Substitutions in an antibody Fv against acylphosphatase

The starting design is an antibody Fv whose heavy chain (HC) and light chain (LC) sit against the strands and adjoining loops of acylphosphatase. Every structure and every effect on binding described here comes from computation, not from experiment.

Target: MKSNEKTIMHATINVYGHVQGVSFRAYTRRKAQELDLKGYVKNLRDGTVLIEVEGPKDKIKQLYEWAKTSGSPASEVSGADISWSAQLKNYKIFQIELF

Starting design: VH: QVQLQESGPGLVAPSQSLSITCTVSGFSLTSYIVNWVRQPPGKGLEWLGMIAIFGSTKYNSALKSRLSISKDNSKSQVFLKMNSLHTDDTARYYCARLFGNSLDYWGQGTTVTVSS VL: DIVLTQSPASLSASVGETVTITCRASGNVRNTLAWYQQKQGKSPQLLVYYASKLADGVPSRFSGSGSGTQYSLKINSLQPDDFGSYYCQHFIKLSTFGGGTKLEIK

Structure prediction before any mutation:
Amino acid sequence: MKSNEKTIMHATINVYGHVQGVSFRAYTRRKAQELDLKGYVKNLRDGTVLIEVEGPKDKIKQLYEWAKTSGSPASEVSGADISWSAQLKNYKIFQIELF
Amino acid sequence: QVQLQESGPGLVAPSQSLSITCTVSGFSLTSYIVNWVRQPPGKGLEWLGMIAIFGSTKYNSALKSRLSISKDNSKSQVFLKMNSLHTDDTARYYCARLFGNSLDYWGQGTTVTVSS
Amino acid sequence: DIVLTQSPASLSASVGETVTITCRASGNVRNTLAWYQQKQGKSPQLLVYYASKLADGVPSRFSGSGSGTQYSLKINSLQPDDFGSYYCQHFIKLSTFGGGTKLEIK
């Protein structure tokens, strides 16, 4: 069994609350870059934010906990949900998606 | 057309369990969060809980020990289960879709009466 | 848990009047505050989300305002179709509704 600390995983995170129009995506990119995570963040039509992210599982968990409990200063996060996958997309950077 | 429709048992005896199904159309449960809300006769709205798109749940803290919310994305169904019913659980039960942090579409509700 | 206290619990007003319903929170609910209208025998309908934004199809005579722990729903030029019950709701970590305000036509 691979060590959890070294295993590169893919995760999808959905963040709900007052999370659009509050710089949430910019702060997510900054946090992901601090954690050396790759992927993207975008606003969804249902008023939520989607994060697609790849990296070590422990670093993804740190991003998830930040998104769930903190978010950007102007946001008010009601909660977050996460889905894990071992199937990688091989992102090269972490970026903000507009669409 | 976004629609939610609740289907429940109508009459249930105290101490038994309640099961209600919310069937949705016009949107996918993989893209939208669904909440449950009830309203006792002549009283206000009470939030019960929710299920997020990947299946995590939140519950009203006073009812948490008796509530379970689940879903089947392929059937477009969300399920509410409440155990150990009391007569105080008599209410109209609604499911509703979350937009951001508020409920933009509601079902018509289904009335459940808890009586011996 | 954050408690929402609505006032008044009931209100009688005439067609054409302006009314204001308040919602006080026991803690800061920021822009998670929403308002719903429920007409007799019907499901609730969203009026205001993010404290101040009107839901689609809601007449502009409705407005929401407030911040922090104090919020209001204002109805200008009351119409006969506006009577019913009004509820505020927040969604910080868990969600709760206010106790409701019943608006009756004089």

Numbering is sequential along each chain. HC I33, M50 and K58 gather around target Y16. The second HC loop lies over target N14 and hydrogen-bonds to D81, while the third reaches target G17, D46 and G47. The LC meets target H18, E76 and S78. This is the first working design, and a variant replaces it only if predicted to bind better.

1. In which direction do HC L98V, HC F99N and LC T32S shift predicted affinity? Sharply downward. HC L98 grazes target Y16 and D46, HC F99 rests on target D46 and G47, and LC T32 touches target E76. The variant cannot be placed reliably. All the replacements are smaller, so lost packing is plausible, but none can be blamed individually.

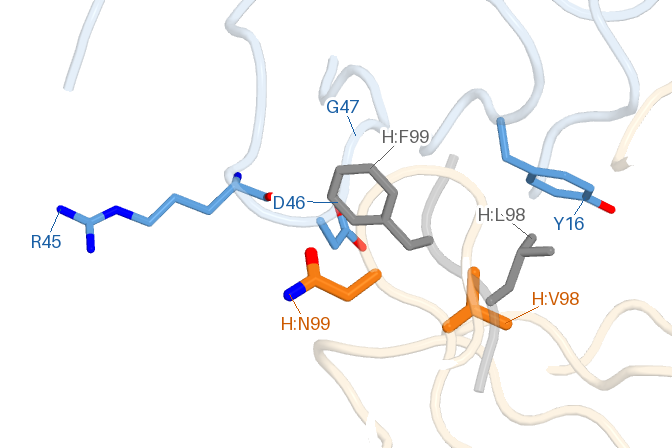
HC F99N and L98V near target Y16, D46 and G47, with old side chains gray, new ones orange and target residues blue. Throughout, dashed lines are the polar contacts of just the one model drawn; a bond that most other predictions lack is treated as absent in the text.

2. Is LC R30I likely to harm binding? Yes, the predicted harm is severe. The arginine lies against target E76 and forms a salt bridge with it. Isoleucine has no charge to offer, and no dependable pose emerges, suggesting that this pairing helps anchor the LC.

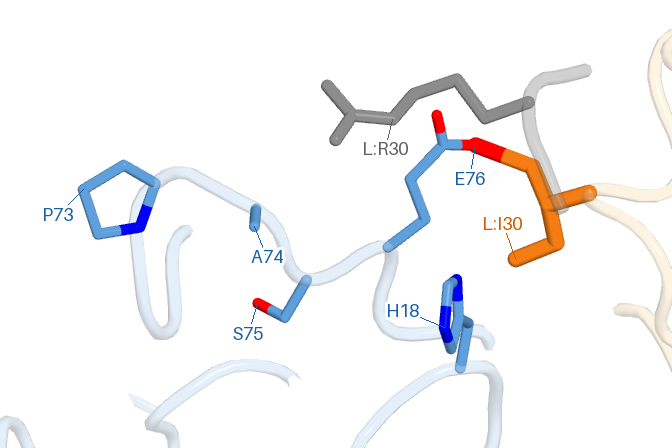
LC R30I near target H18 and E76.

3. Can a variant with HC I33V, A52E and F99L out-bind the working design? No, it is predicted to fall far short. The original residues touch target Y16, D81 and the D46–G47 turn, respectively, and their replacements' contacts are uncertain. Glutamate may be repelled by target D81, though the other substitutions could also contribute.

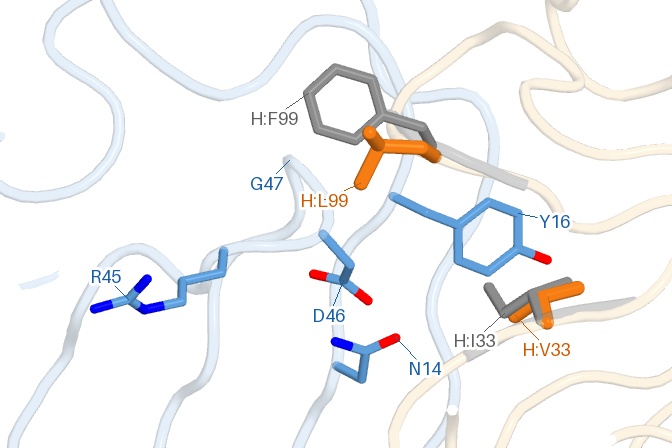
HC F99L and I33V, laid onto the earlier pose, near target Y16, D46 and G47.

4. What's the binding verdict on HC F54Y, HC L98I and LC Y50H? Unfavorable, with much weaker binding expected. HC F54 nestles against target T12, D81, I82 and S83, HC L98 makes only glancing contact, and LC Y50 leans on target H18. Without a trustworthy pose, the effects of the added hydroxyl, altered branching and smaller ring remain unexplained.

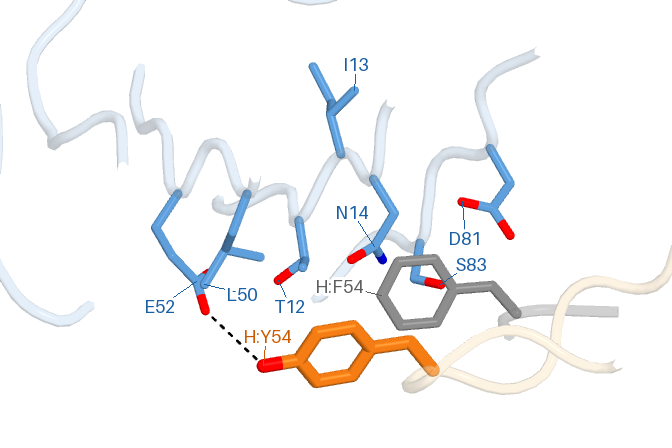
HC F54Y near target T12, N14, D81 and S83.

5. Which way do HC A52L, I53H and G100M move affinity? Upward; it likely rises, and all three enter the working design. Where HC I53 only touches target N14, histidine hydrogen-bonds to N14, D46 and T48 and contacts L44, a plausible match for this polar patch. HC L52 reaches target N14 as well as D81. HC M100 keeps the backbone bond to target D46, loses that to G17 and covers G47. The pose shifts, taking HC F54 from target D81 to target L50. This trial alone cannot divide the credit.

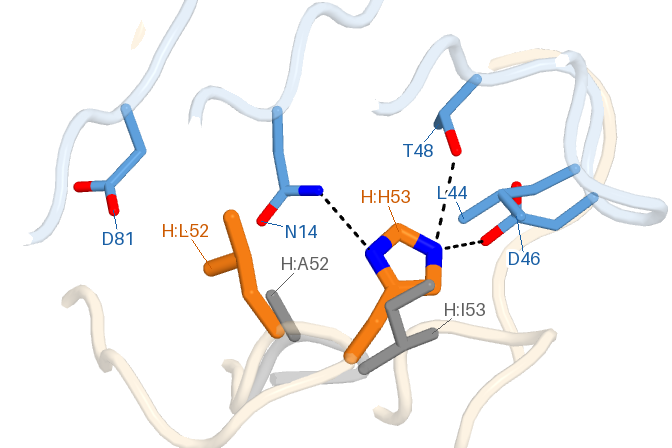
HC I53H and A52L near target N14, D46, T48 and D81, with the old binder laid onto the new pose.

6. Is the reversion HC H53I likely to hurt binding? Yes, the computed loss is large. Isoleucine cannot make histidine's hydrogen bonds to target N14, D46 and T48, and the complex has no settled arrangement. Histidine therefore matters alongside HC L52 and M100, even though the starting design finds a pose with isoleucine.

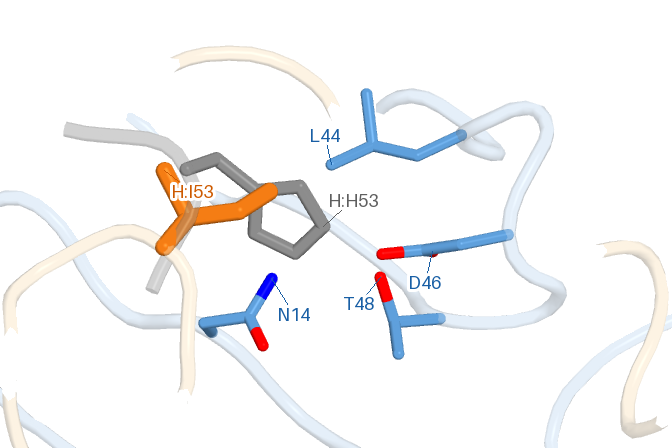
HC H53I near target N14, L44, D46 and T48.

7. Can HC L52V, HC F54W and LC F91W together beat the working design? No, the prediction is a tie, so they are not kept. HC W54 spreads beyond target L50 to T12, I13, N14, D81 and S83, but HC V52 and S56 lose interactions with target D81. LC W91 retains the backbone bond to target S78 while leaving Y16. Gains and losses may cancel.

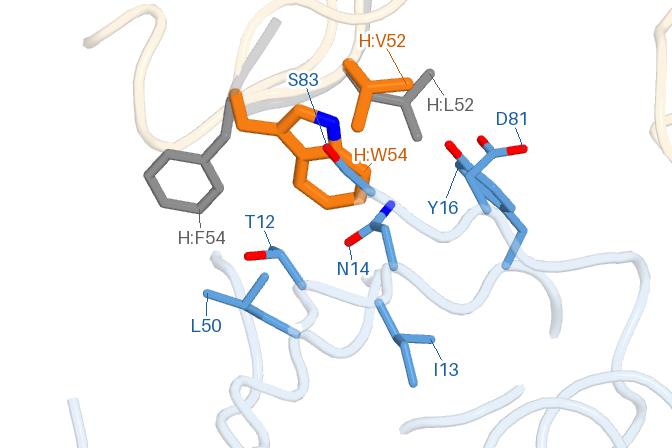
HC F54W and L52V near target T12, N14, L50, D81 and S83.

8. What's the verdict on HC H53W? Unfavorable, with far weaker predicted binding. No credible pose replaces the one in which histidine bonds to target N14, D46 and T48. Tryptophan can donate a hydrogen bond, but it lacks histidine's acceptor nitrogen and may be too bulky.

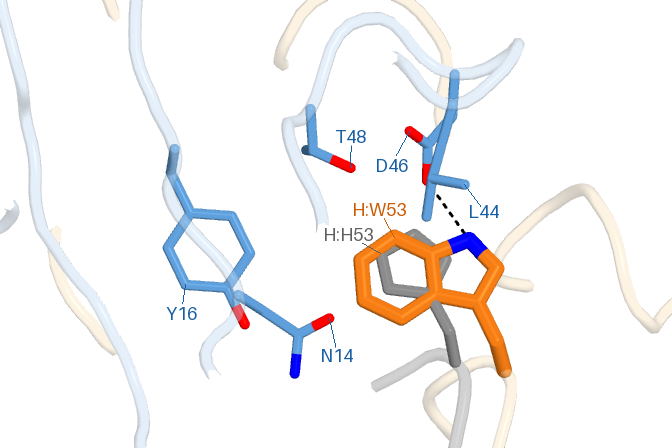
HC H53W near target N14, Y16, D46 and T48.

9. In which direction does HC H53F shift affinity? Downward; it likely drops steeply. Phenylalanine offers a ring with no polar atoms for target N14, D46 or T48, and the variant's placement is unresolved. Aromatic character alone appears insufficient here.

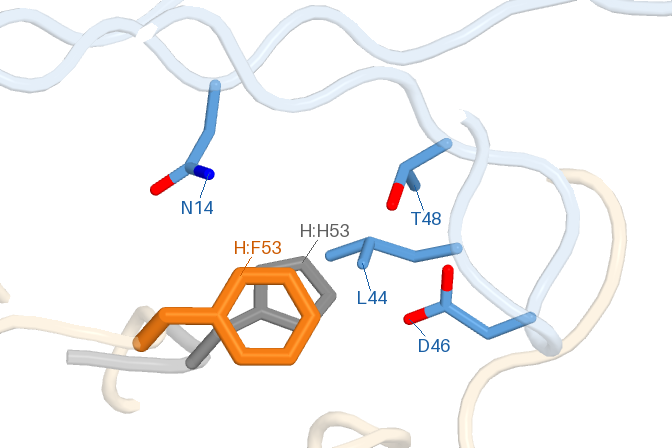
HC H53F, laid onto the earlier pose, near target N14, D46 and T48.

10. Are HC L52S, HC F99D and LC F91W likely to damage binding? Yes, heavily, according to the prediction. HC L52 contacts target N14 and D81, HC F99 target D46, and LC F91 target Y16 and S78. The new contacts cannot be established. Aspartate beside target D46 could cause repulsion, but that substitution is not tested alone.

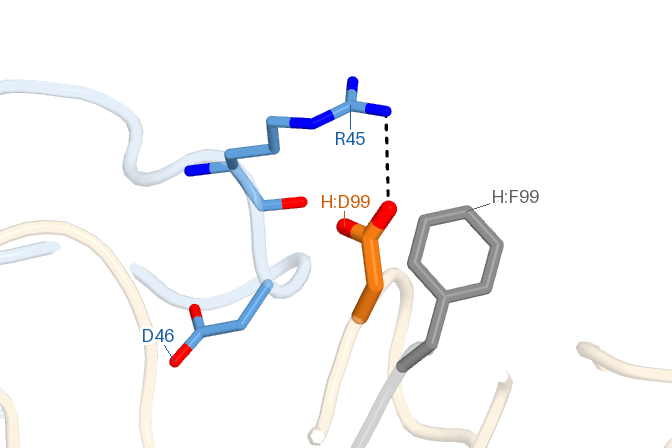
HC F99D near target R45 and D46.

11. Can a variant with HC H53L, LC N31D and LC L94G out-bind the working design? No, it is expected to fall far behind. With no reliable pose, several causes remain possible. Leucine cannot reproduce histidine's hydrogen bonds, and LC N31D puts an acid where asparagine touches target E76. LC L94 has no consistent target contact, but glycine could loosen its loop.

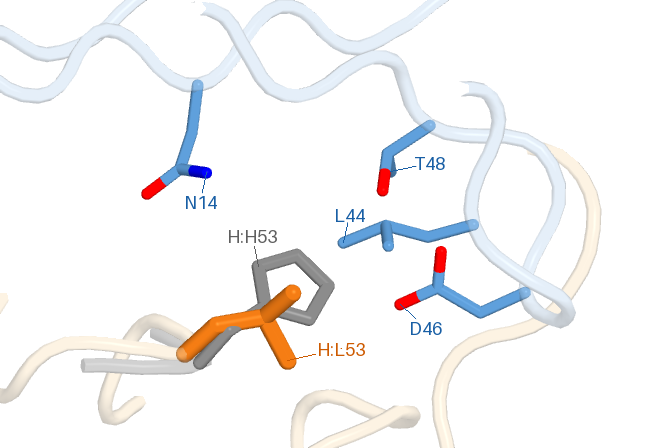
HC H53L, laid onto the earlier pose, near target N14, D46 and T48.

12. What's the binding verdict on HC S56I? Unfavorable, with weaker modelled binding. Serine's hydrogen bond to target D81 gives way to isoleucine resting on target S83. HC I33 also replaces HC M50 against target Y16. A small hydroxyl side chain probably suits the nearby carboxylate better than a branched hydrocarbon does.

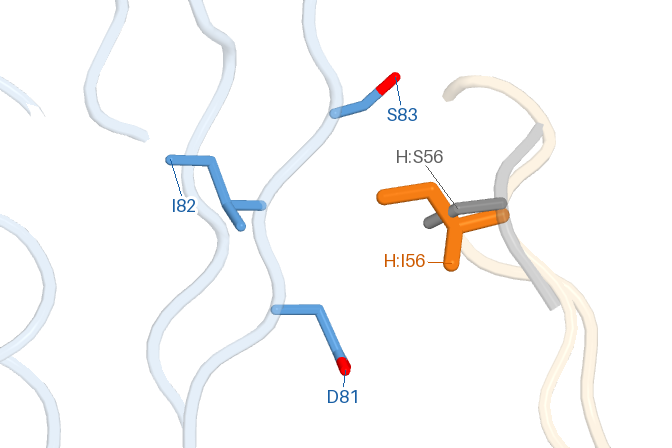
HC S56I near target D81, I82 and S83.

13. Which way does HC K58A move affinity? Upward; it likely rises, and alanine joins the working design. Before the substitution, lysine forms a salt bridge with target D81, whereas alanine makes no lasting contact. The pose shifts: HC I33 returns to target Y16, HC L52 reaches target A80, and HC F54 leaves target L50 and recovers its backbone bond to D81. This reseating may outweigh the lost bridge.

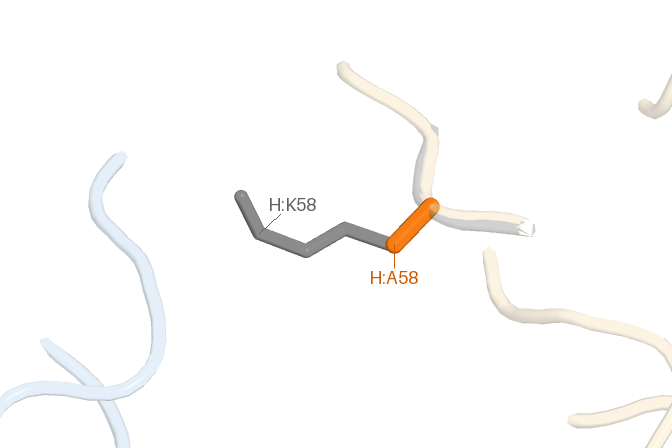
HC K58A, with the old binder laid onto the new pose and no target residue close enough to draw.

14. Is HC F54W alone likely to harm binding? Yes, the predicted drop is large. Tryptophan keeps the contacts with target T12, D81 and S83 but loses I82. It hydrogen-bonds to target N14 while HC H53 loses its own bond there, which suggests competition. LC N31 also loses its bond to target H18. The tie in trial 7 involves other substitutions and a different pose, so the cost may depend on context.

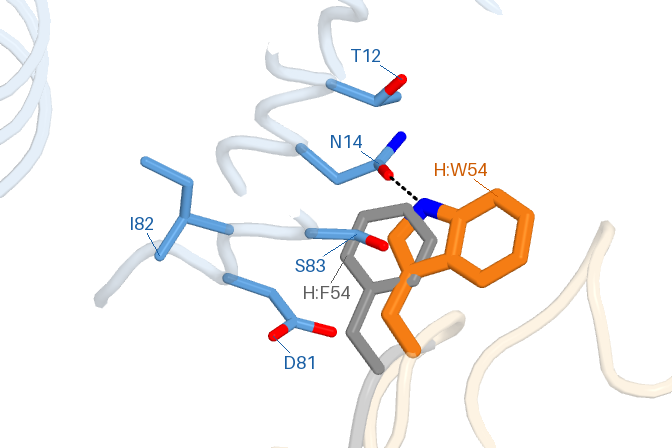
HC F54W near target T12, N14, D81, I82 and S83.

15. Can the HC L98W variant out-bind the working design? Yes, it is predicted to, and it is carried forward. Leucine has no steady hold on the target, while tryptophan reaches target Y16, G47 and T48. Its broad ring seems to fill unused space without disturbing other contacts.

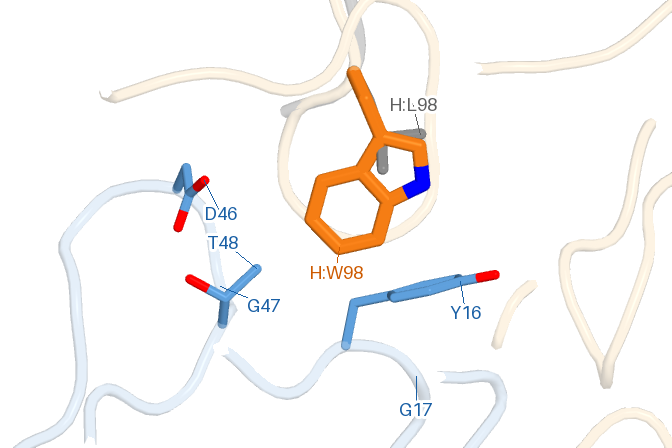
HC L98W near target Y16, G47 and T48.

16. What's the verdict on LC I92F? Unfavorable, with weaker binding expected. Both side chains lie against target E76, but with phenylalanine LC K93 loses its salt bridge to that residue. HC W98 also leaves target G47, and LC R30 leaves target H18. The larger ring may unsettle the interface without finding a new partner.

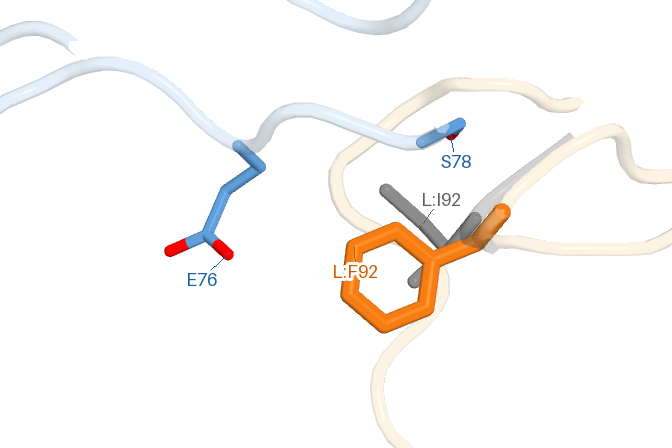
LC I92F near target E76 and S78.

The best design comes from trial 15. It carries HC A52L, I53H, K58A, L98W and G100M with an unchanged LC. Its interface is confidently modelled, and its predicted binding is far better than the starting design's.

Final design: VH: QVQLQESGPGLVAPSQSLSITCTVSGFSLTSYIVNWVRQPPGKGLEWLGMILHFGSTAYNSALKSRLSISKDNSKSQVFLKMNSLHTDDTARYYCARWFMNSLDYWGQGTTVTVSS VL: DIVLTQSPASLSASVGETVTITCRASGNVRNTLAWYQQKQGKSPQLLVYYASKLADGVPSRFSGSGSGTQYSLKINSLQPDDFGSYYCQHFIKLSTFGGGTKLEIK

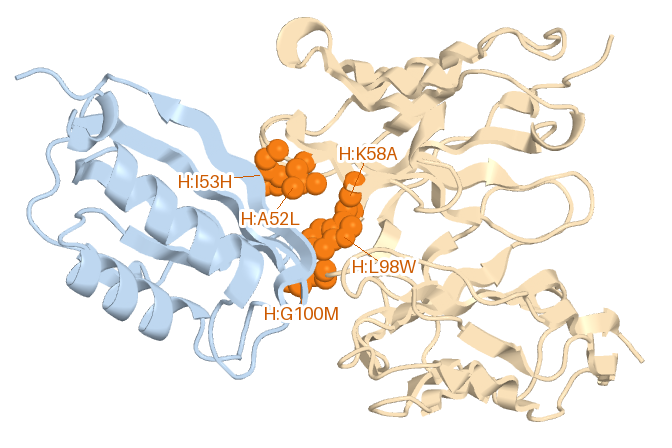
The final complex, with the target pale blue, the binder pale orange and side chains that differ from the start as orange spheres.

Against this target, the predictions favor a compact hydrogen-bonding histidine at HC 53 facing target N14 and D46, and a large aromatic at HC 98 against target Y16, G47 and T48. Along the strand bearing target D81, they favor phenylalanine at HC 54 and a small polar residue at HC 56, with alanine preferred to lysine at HC 58. HC L52 and M100 supply packing, though their separate value is untested. Target E76 is well served by positive charges at LC 30 and 93, with isoleucine at LC 92. The predictions argue against hydrophobic replacements at HC 53, HC 56 or LC 30, and against extra bulk at HC 54 or LC 92 that costs a neighbor its polar contact. More tentatively, they discourage placing acidic side chains beside target D46, E76 or D81.